# Fitting a minibinder to a CheW-like domain

An isoleucine on one of the target's strands anchors this site, with a binder helix gathered around its branched, nonpolar side chain. The target is a CheW-like domain-containing protein from unclassified Bacteroidota, and the binder has 73 residues.

Target sequence: MSNQNCTLLCFFLADRRFAIPLTNVESVIRAVAVSSVPDANEFFHGVFDFHGEIMPVLNLRKRFGLPSKPIEINDRFIIVSSNVGMFAMVVDEVEEIRKPPEEDISCVDVSLSSPDRSNDLKKLPFLSNEDGVIAIYDVKILLNSEIELQLKQIFETQNKASI

Starting binder: SIEDLIYAFMTALAKVDEKRIKELIQEFKDKGFKDLAERAMKHANELIKMGYFDQKILNKILEILDEVLERAN

The predicted pose of the binder on its target:
């Protein structure tokens, strides 16, 4: 699927700017308390109940190799949809919604997994203009195989625990 | 520009900034879009009452903002 020129939700994380296509975004909420999940890997803070649905909380700082910090009251959760379910990302601040000109968007081939047999080079679109460079992270780019597996396990465990 | 106003409004919705939402609705009215601004405010009030940004409500507002952009062009 080719990257679409679309509206972006821009946000801050660890003094850096990032963007995600607005079409991936279900909701933006204030940070809430998160319950730990046994055996969850380092990419997750835990889960919370959002209107009766389990919402896994991705540690986006770990995903990007940024310094860790605990979730703070002024943080925002960006809730996104994916092929494996909905989950939340913790960000420091929502900056703006914008629609950049198509000519300001470029793509770079990026290996998002180790250099072994995972040959899925993903194109990382970025916004480039006089203000700098902002990587655009579609949900599919955010989810590596390890994170997808953990999401599936979290959803399976939570569904069975309700029985 | 009207485009700048549209994206400032969408930003205020994403932040659920009630004061800013109301200020921007008034700017739409002042620019001659009173009917569309009132329709958008109805949906923005749902979002303010809920206390968080929701895509379903945004989609209703986006239809109205598309009409604003069409009339401005």

That isoleucine is Ile97. The binder's first helix meets it through Tyr7, Met10, Thr11 and Ala14, while Lys15 reaches target Glu95. The binder's loop residues Tyr52 and Phe53, with Gln55 in its fourth helix, follow the target strand from Glu26 to Ile29.

All structures and outcomes here are computed rather than measured, so real binding may differ. Each mutant is made from and compared with the current lead, initially the starting binder.

## The binder's loop

Is Tyr52→Leu/Asp54→Gly better, worse or a tie? Worse, by prediction. Tyr52 contacts target Ser27, Ile29, Phe50 and His51 and hydrogen-bonds to the histidine, whereas leucine reaches only Ile29. Position 54 just grazes target Glu26 and Ser27 either way. Losing the ring is a plausible cause, though glycine may also loosen the loop.

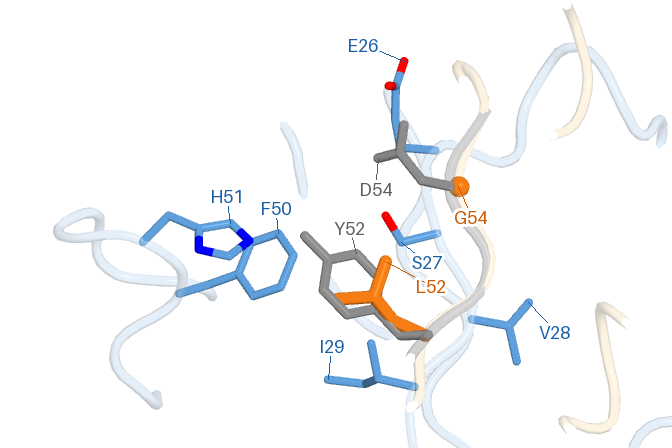
Tyr52→Leu/Asp54→Gly near target Ser27, Ile29, Phe50 and His51, with old side chains gray, new ones orange and target residues blue. Only one of the repeated predictions is pictured each time, with dashes for its possible hydrogen bonds; the discussion ignores those that don't recur across predictions.

Does binding get worse or better with Tyr52→Trp/Leu69→Glu? Far better, the prediction says. Tryptophan lies against target Ile29, Phe50 and His51, giving up the Ser27 contact and the hydrogen bond, while binder Lys15 gains target Val94. Position 69, in the fourth helix, has no lasting target contact before or after. The broader ring probably suits this largely nonpolar patch, but neither substitution is tested alone. Both carry forward in the current lead.

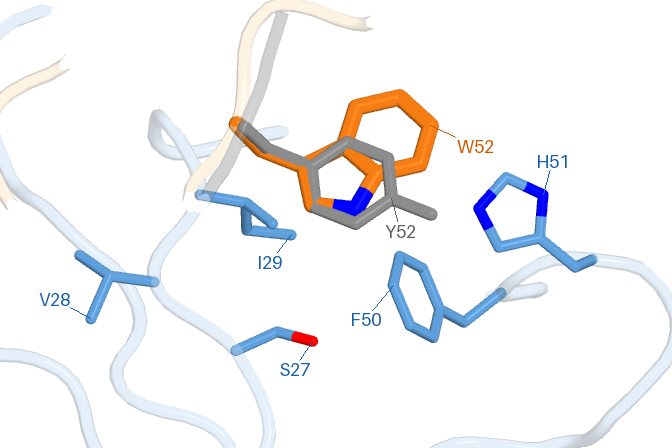
Tyr52→Trp beside target Ile29, Phe50 and His51.

After Phe53→Leu, how well is the binder expected to bind? Far less well. Leucine keeps the backbone hydrogen bond and contact with target Val28 but loses Leu22 and Ser27. Elsewhere, Trp52 gains target Ser27 and Lys15 loses its packing against target Glu95. The smaller side chain seems unable to fill the ring's space.

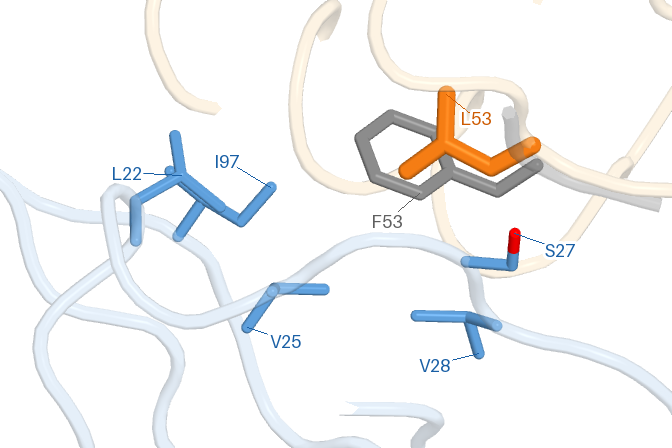
Phe53→Leu among target Leu22, Ser27 and Val28.

## The first helix and the loop

Should Tyr7→Phe/Trp52→Lys be a priority to make? No, predicted binding falls sharply. In the current lead, Tyr7 rests against target Ile97, Arg98 and Lys99. The mutant removes its hydroxyl and replaces the loop's tryptophan with a flexible, charged chain. No reliable bound arrangement emerges, so contacts cannot apportion the blame.

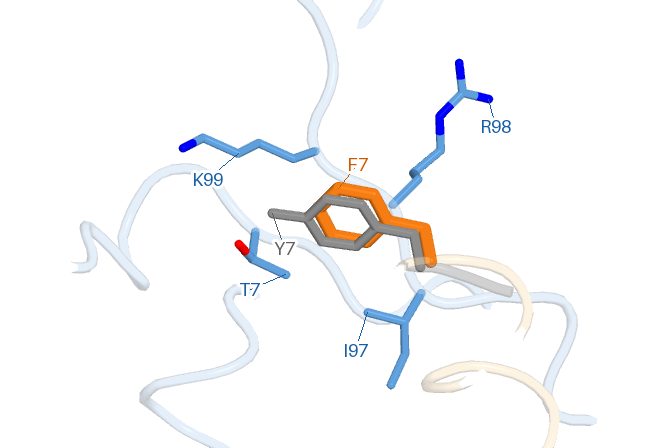
Tyr7→Phe beside target Ile97, Arg98 and Lys99.

How is binding affected by Lys15→Arg? Hardly at all, as modelled. Lysine touches target Val94 and Glu95 and hydrogen-bonds to the Glu95 backbone. Arginine instead forms a salt bridge with Glu93 and bonds to the Val94 backbone. The trade appears even along this acidic stretch, and lysine stays.

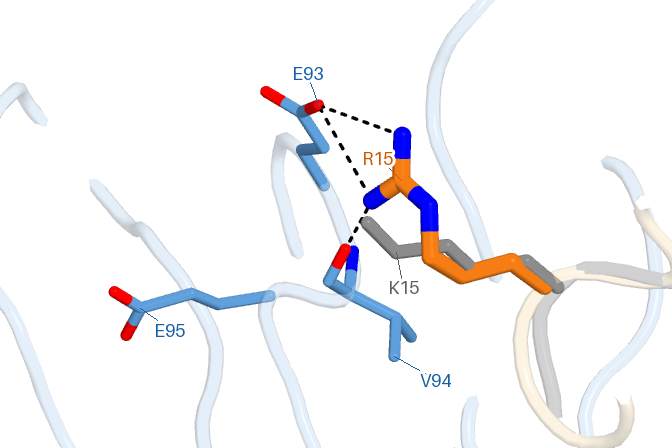
Lys15→Arg with target Glu93, Val94 and Glu95.

Does Thr11→Asn/Asp54→Tyr count as better, worse or tied? Far worse, by computation. Thr11 normally sits against target Glu96 and hydrogen-bonds to the Ile97 backbone, but this mutant cannot be placed with confidence. Asparagine may misalign that bond, or tyrosine may crowd the loop near target Glu26 and Ser27.

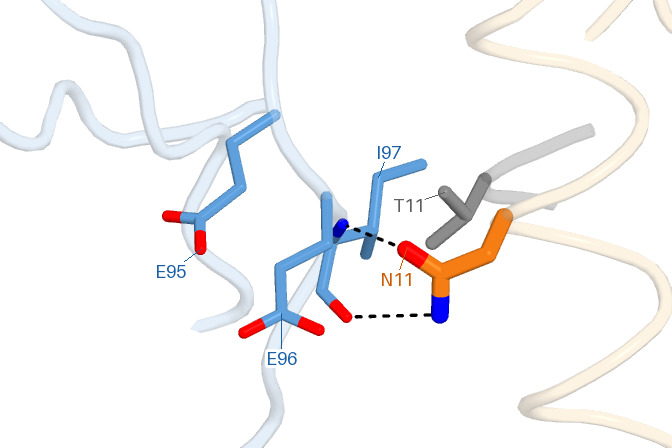
Thr11→Asn near target Glu95, Glu96 and Ile97.

Is binding stronger or weaker with Thr11→His? It is predicted to be much weaker. No dependable complex emerges, and here a single substitution is responsible. Threonine's small side chain probably allows a close approach to the backbone of target Ile97 that a histidine ring cannot match.

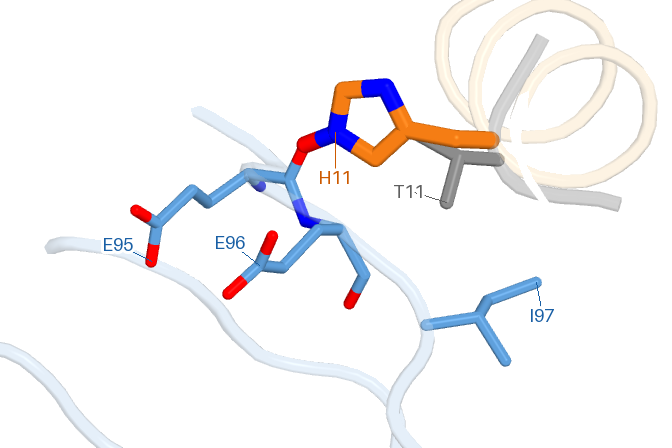
Thr11→His near target Glu95, Glu96 and Ile97.

How well does the binder hold on after Tyr7→Trp/Trp52→Asp? Much less well, in the prediction. Its placement becomes uncertain. A larger ring may fit poorly by target Ile97, and a short, charged aspartate seems ill suited to covering target Ile29 and Phe50.

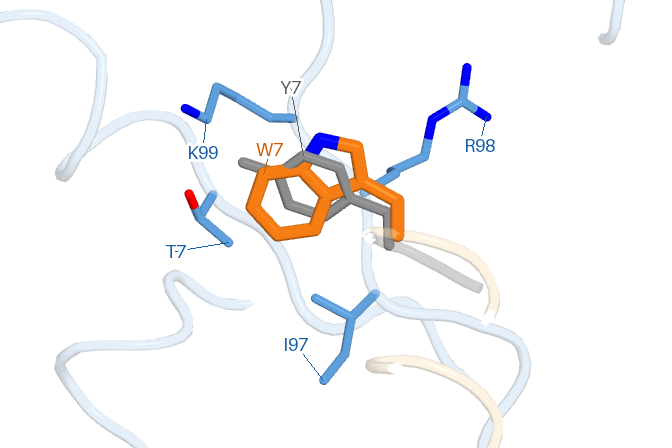
Tyr7→Trp beside target Ile97, Arg98 and Lys99.

## The first and fourth helices and the loop

Is Tyr7→Phe/Leu58→Val worth prioritizing? No, computed binding drops steeply. Phenylalanine still meets target Ile97, Arg98 and Lys99, while shortening Leu58 in the fourth helix removes only a glancing touch with target Leu22. These small contact changes do not explain so large a loss.

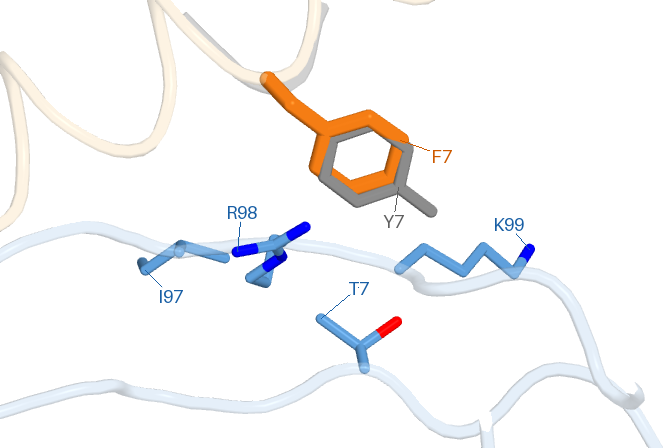
Tyr7→Phe with target Thr7, Ile97, Arg98 and Lys99.

What does Gln55→Glu do to binding? It greatly weakens it, as modelled. Glutamine hydrogen-bonds to the backbones of target Leu22 and Val25, and lies against Glu26, pairing backbone to backbone. The mutant has no trustworthy placement. Glutamate is similar in shape, but its charged side chain cannot donate hydrogen bonds and may be repelled by Glu26.

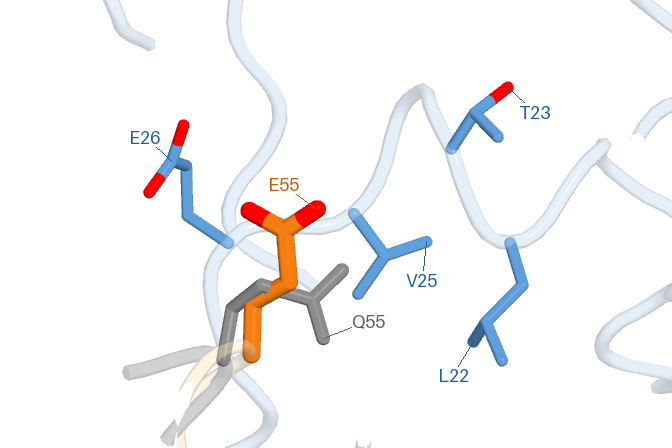
Gln55→Glu near target Leu22, Val25 and Glu26.

Better, worse or level: where does Ala14→Tyr/Phe53→Trp fall? Far worse, by prediction. Ala14 touches target Ile97, and Phe53 fits against target Leu22, Ser27 and Val28. With both enlarged, no convincing complex is found. Crowding at either position is a reasonable guess.

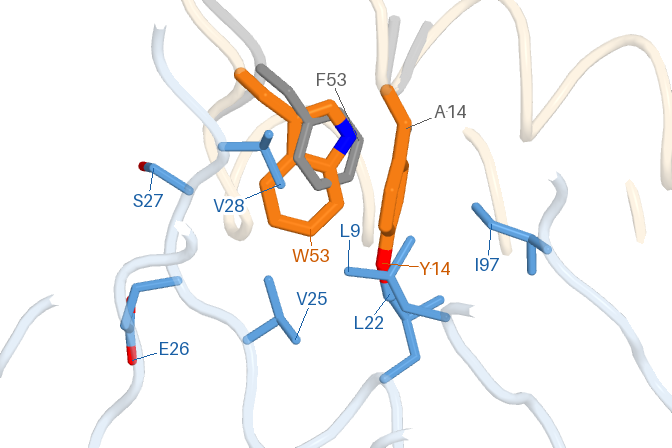
Ala14→Tyr/Phe53→Trp among target Leu9, Leu22, Val28 and Ile97.

Does Tyr7→Ile/Phe53→Asn help or hurt binding? It is expected to hurt badly. The rings facing target Ile97 and Leu22 both disappear, and the binder's position becomes unclear. Isoleucine may lack tyrosine's reach, while polar asparagine seems a poor partner for target Leu22 and Val28.

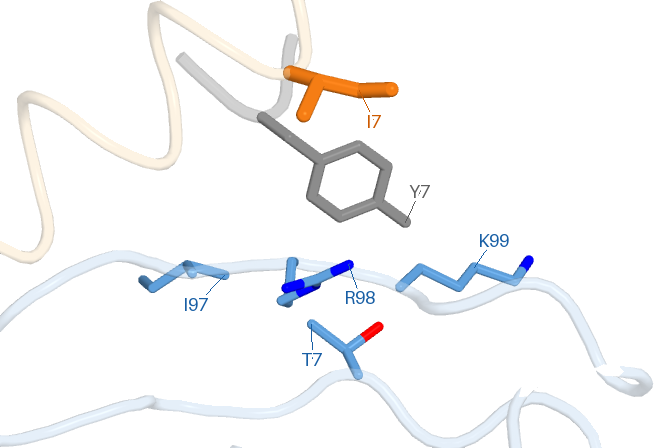
Tyr7→Ile laid onto the earlier design's pose, near target Ile97, Arg98 and Lys99.

With Tyr7→Trp alone, how well does the binder bind? Far less well, according to the model. Tryptophan retains target Ile97, Arg98 and Lys99 and even adds Thr7, so the contacts offer no explanation. Tyrosine's shape or hydroxyl may matter more than touching extra surface.

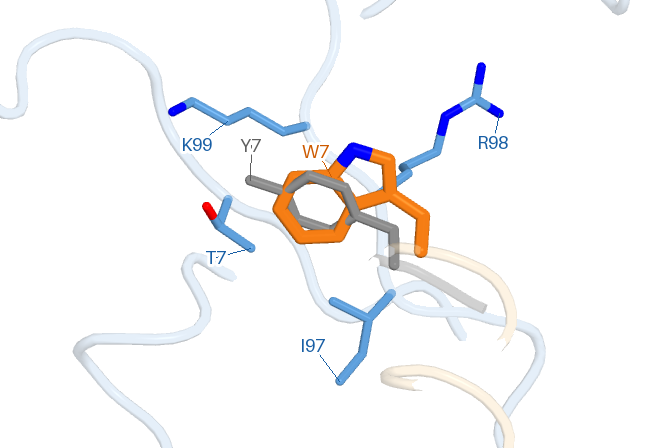
Tyr7→Trp with target Thr7, Ile97, Arg98 and Lys99.

Does Asp54→Asn deserve priority? Not particularly, since predicted binding is about the same. Either side chain only brushes target Glu26 and Ser27, although neighboring Phe53 loses its Ser27 contact. The negative charge seems to matter little here, and aspartate stays.

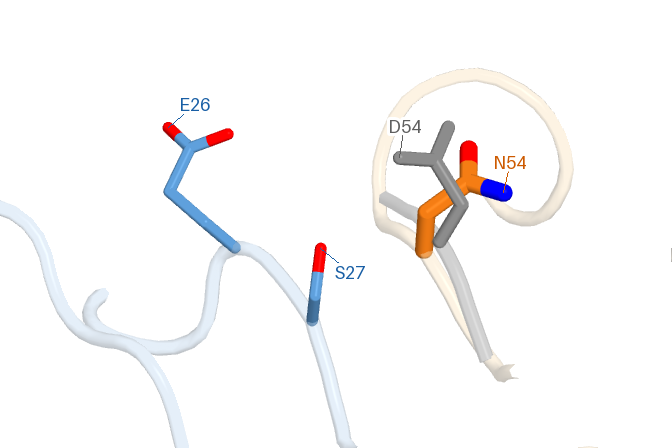
Asp54→Asn beside target Glu26 and Ser27.

How does binding respond to Ala14→Trp/Trp52→Val? Very negatively, by computation. The mutant gives no reliable complex. Tryptophan may be too bulky where alanine meets target Ile97, and valine too small to span target Ile29, Phe50 and His51, but the effects cannot be separated.

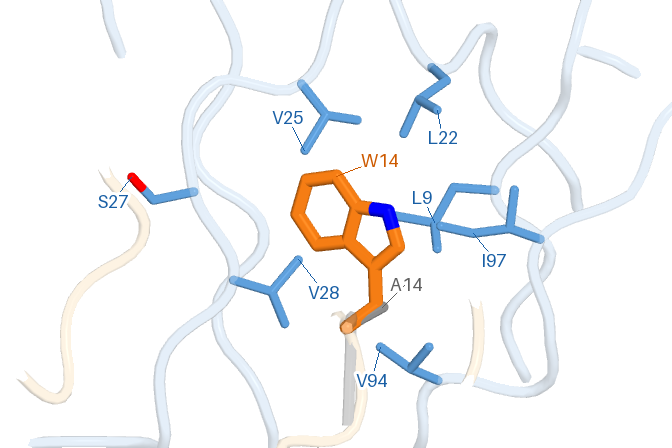
Ala14→Trp laid onto the earlier design's pose, near target Leu9, Val94 and Ile97.

Would you tag Tyr7→Phe/Gln55→His as better, worse or a tie? The prediction is far worse. Phenylalanine keeps tyrosine's contacts, and Trp52 gains target Ser27. Histidine preserves the packing and backbone pairing with target Glu26 and adds a hydrogen bond to it, but loses the bonds to Leu22 and Val25. That loss may matter, yet every mutant carrying Phe7 fares badly, so the missing hydroxyl is also suspect.

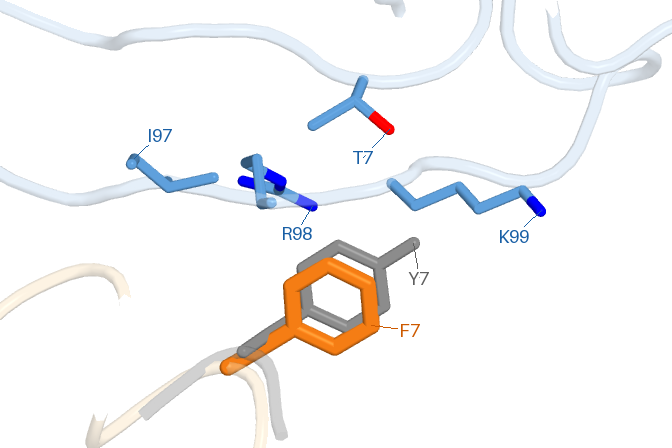
Tyr7→Phe near target Ile97, Arg98 and Lys99.

Will binding improve or decline with Met10→Ile/Phe53→Tyr? A large decline is predicted. The bound arrangement is uncertain. Branched isoleucine may fit target Ile97 less well than flexible methionine does, or tyrosine may push a hydroxyl into the nonpolar surface of target Leu22 and Val28.

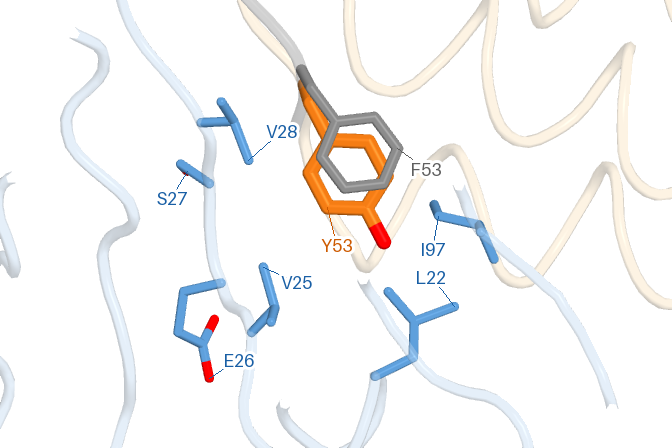
Phe53→Tyr among target Leu22, Ser27 and Val28.

After Tyr7→Met/Phe53→Glu, how strong is binding? Much weaker than before, as computed. The binder finds no credible position. Methionine lacks the flat ring that lies along target Ile97, Arg98 and Lys99, and burying glutamate's charge by target Leu22 and Val28 would probably be costly.

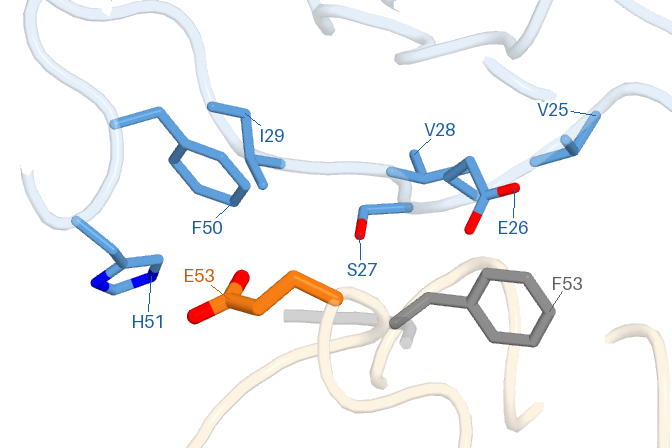
Phe53→Glu laid onto the earlier design's pose, near target Glu26, Ser27 and Val28.

Should Gln55→Arg be prioritized? Yes, predicted binding rises, and this mutant becomes the current lead. Arginine keeps glutamine's hydrogen bonds to the backbones of target Leu22 and Val25, along with the packing and backbone pairing at Glu26, while Phe53 loses target Ser27. No new contact at position 55 explains the gain. A positive hydrogen-bond donor may suit the neighborhood of acidic Glu26, which would also fit the poor results with glutamate and mostly neutral histidine.

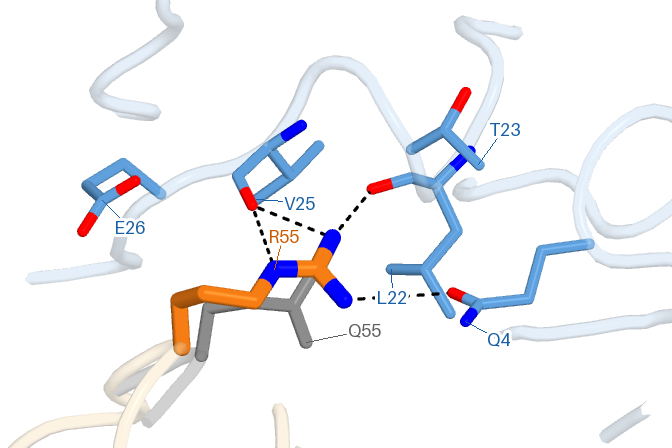
Gln55→Arg near target Leu22, Val25 and Glu26.

## The whole interface

The best design overall carries Tyr52→Trp/Gln55→Arg/Leu69→Glu and is predicted to bind far better than the start. In its confidently modelled interface, binder Asp54 also hydrogen-bonds to target Ser27, and binder Leu58 rests against target Leu22.

Final binder: SIEDLIYAFMTALAKVDEKRIKELIQEFKDKGFKDLAERAMKHANELIKMGWFDRKILNKILEILDEVEERAN

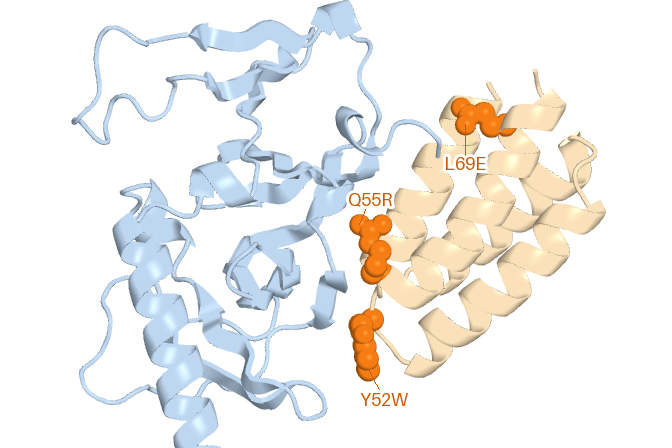
The final complex, with the target pale blue, the binder pale orange and side chains that differ from the start as orange spheres.

Around target Ile97, the predictions favor keeping the binder's first helix as it is: tyrosine at 7, a small hydrogen-bonding threonine at 11, and probably Met10 and Ala14, which are changed only in paired substitutions. Position 15 accepts lysine or arginine.

Along the target strand from Glu26 to Ile29, they favor a broad aromatic side chain at binder position 52, with tryptophan the leading choice, although it arrives together with Glu69. They also favor phenylalanine at 53, against target Leu22 and Val28, and a long hydrogen-bond donor at 55, preferably arginine. Position 54 tolerates aspartate or asparagine.

The clearest things to avoid are tryptophan at 7, histidine at 11, leucine at 53 and glutamate at 55, each of which sharply lowers predicted binding on its own. The paired mutants add more tentative warnings against removing the Tyr7 hydroxyl, enlarging Ala14, or replacing either loop ring with a small or charged side chain.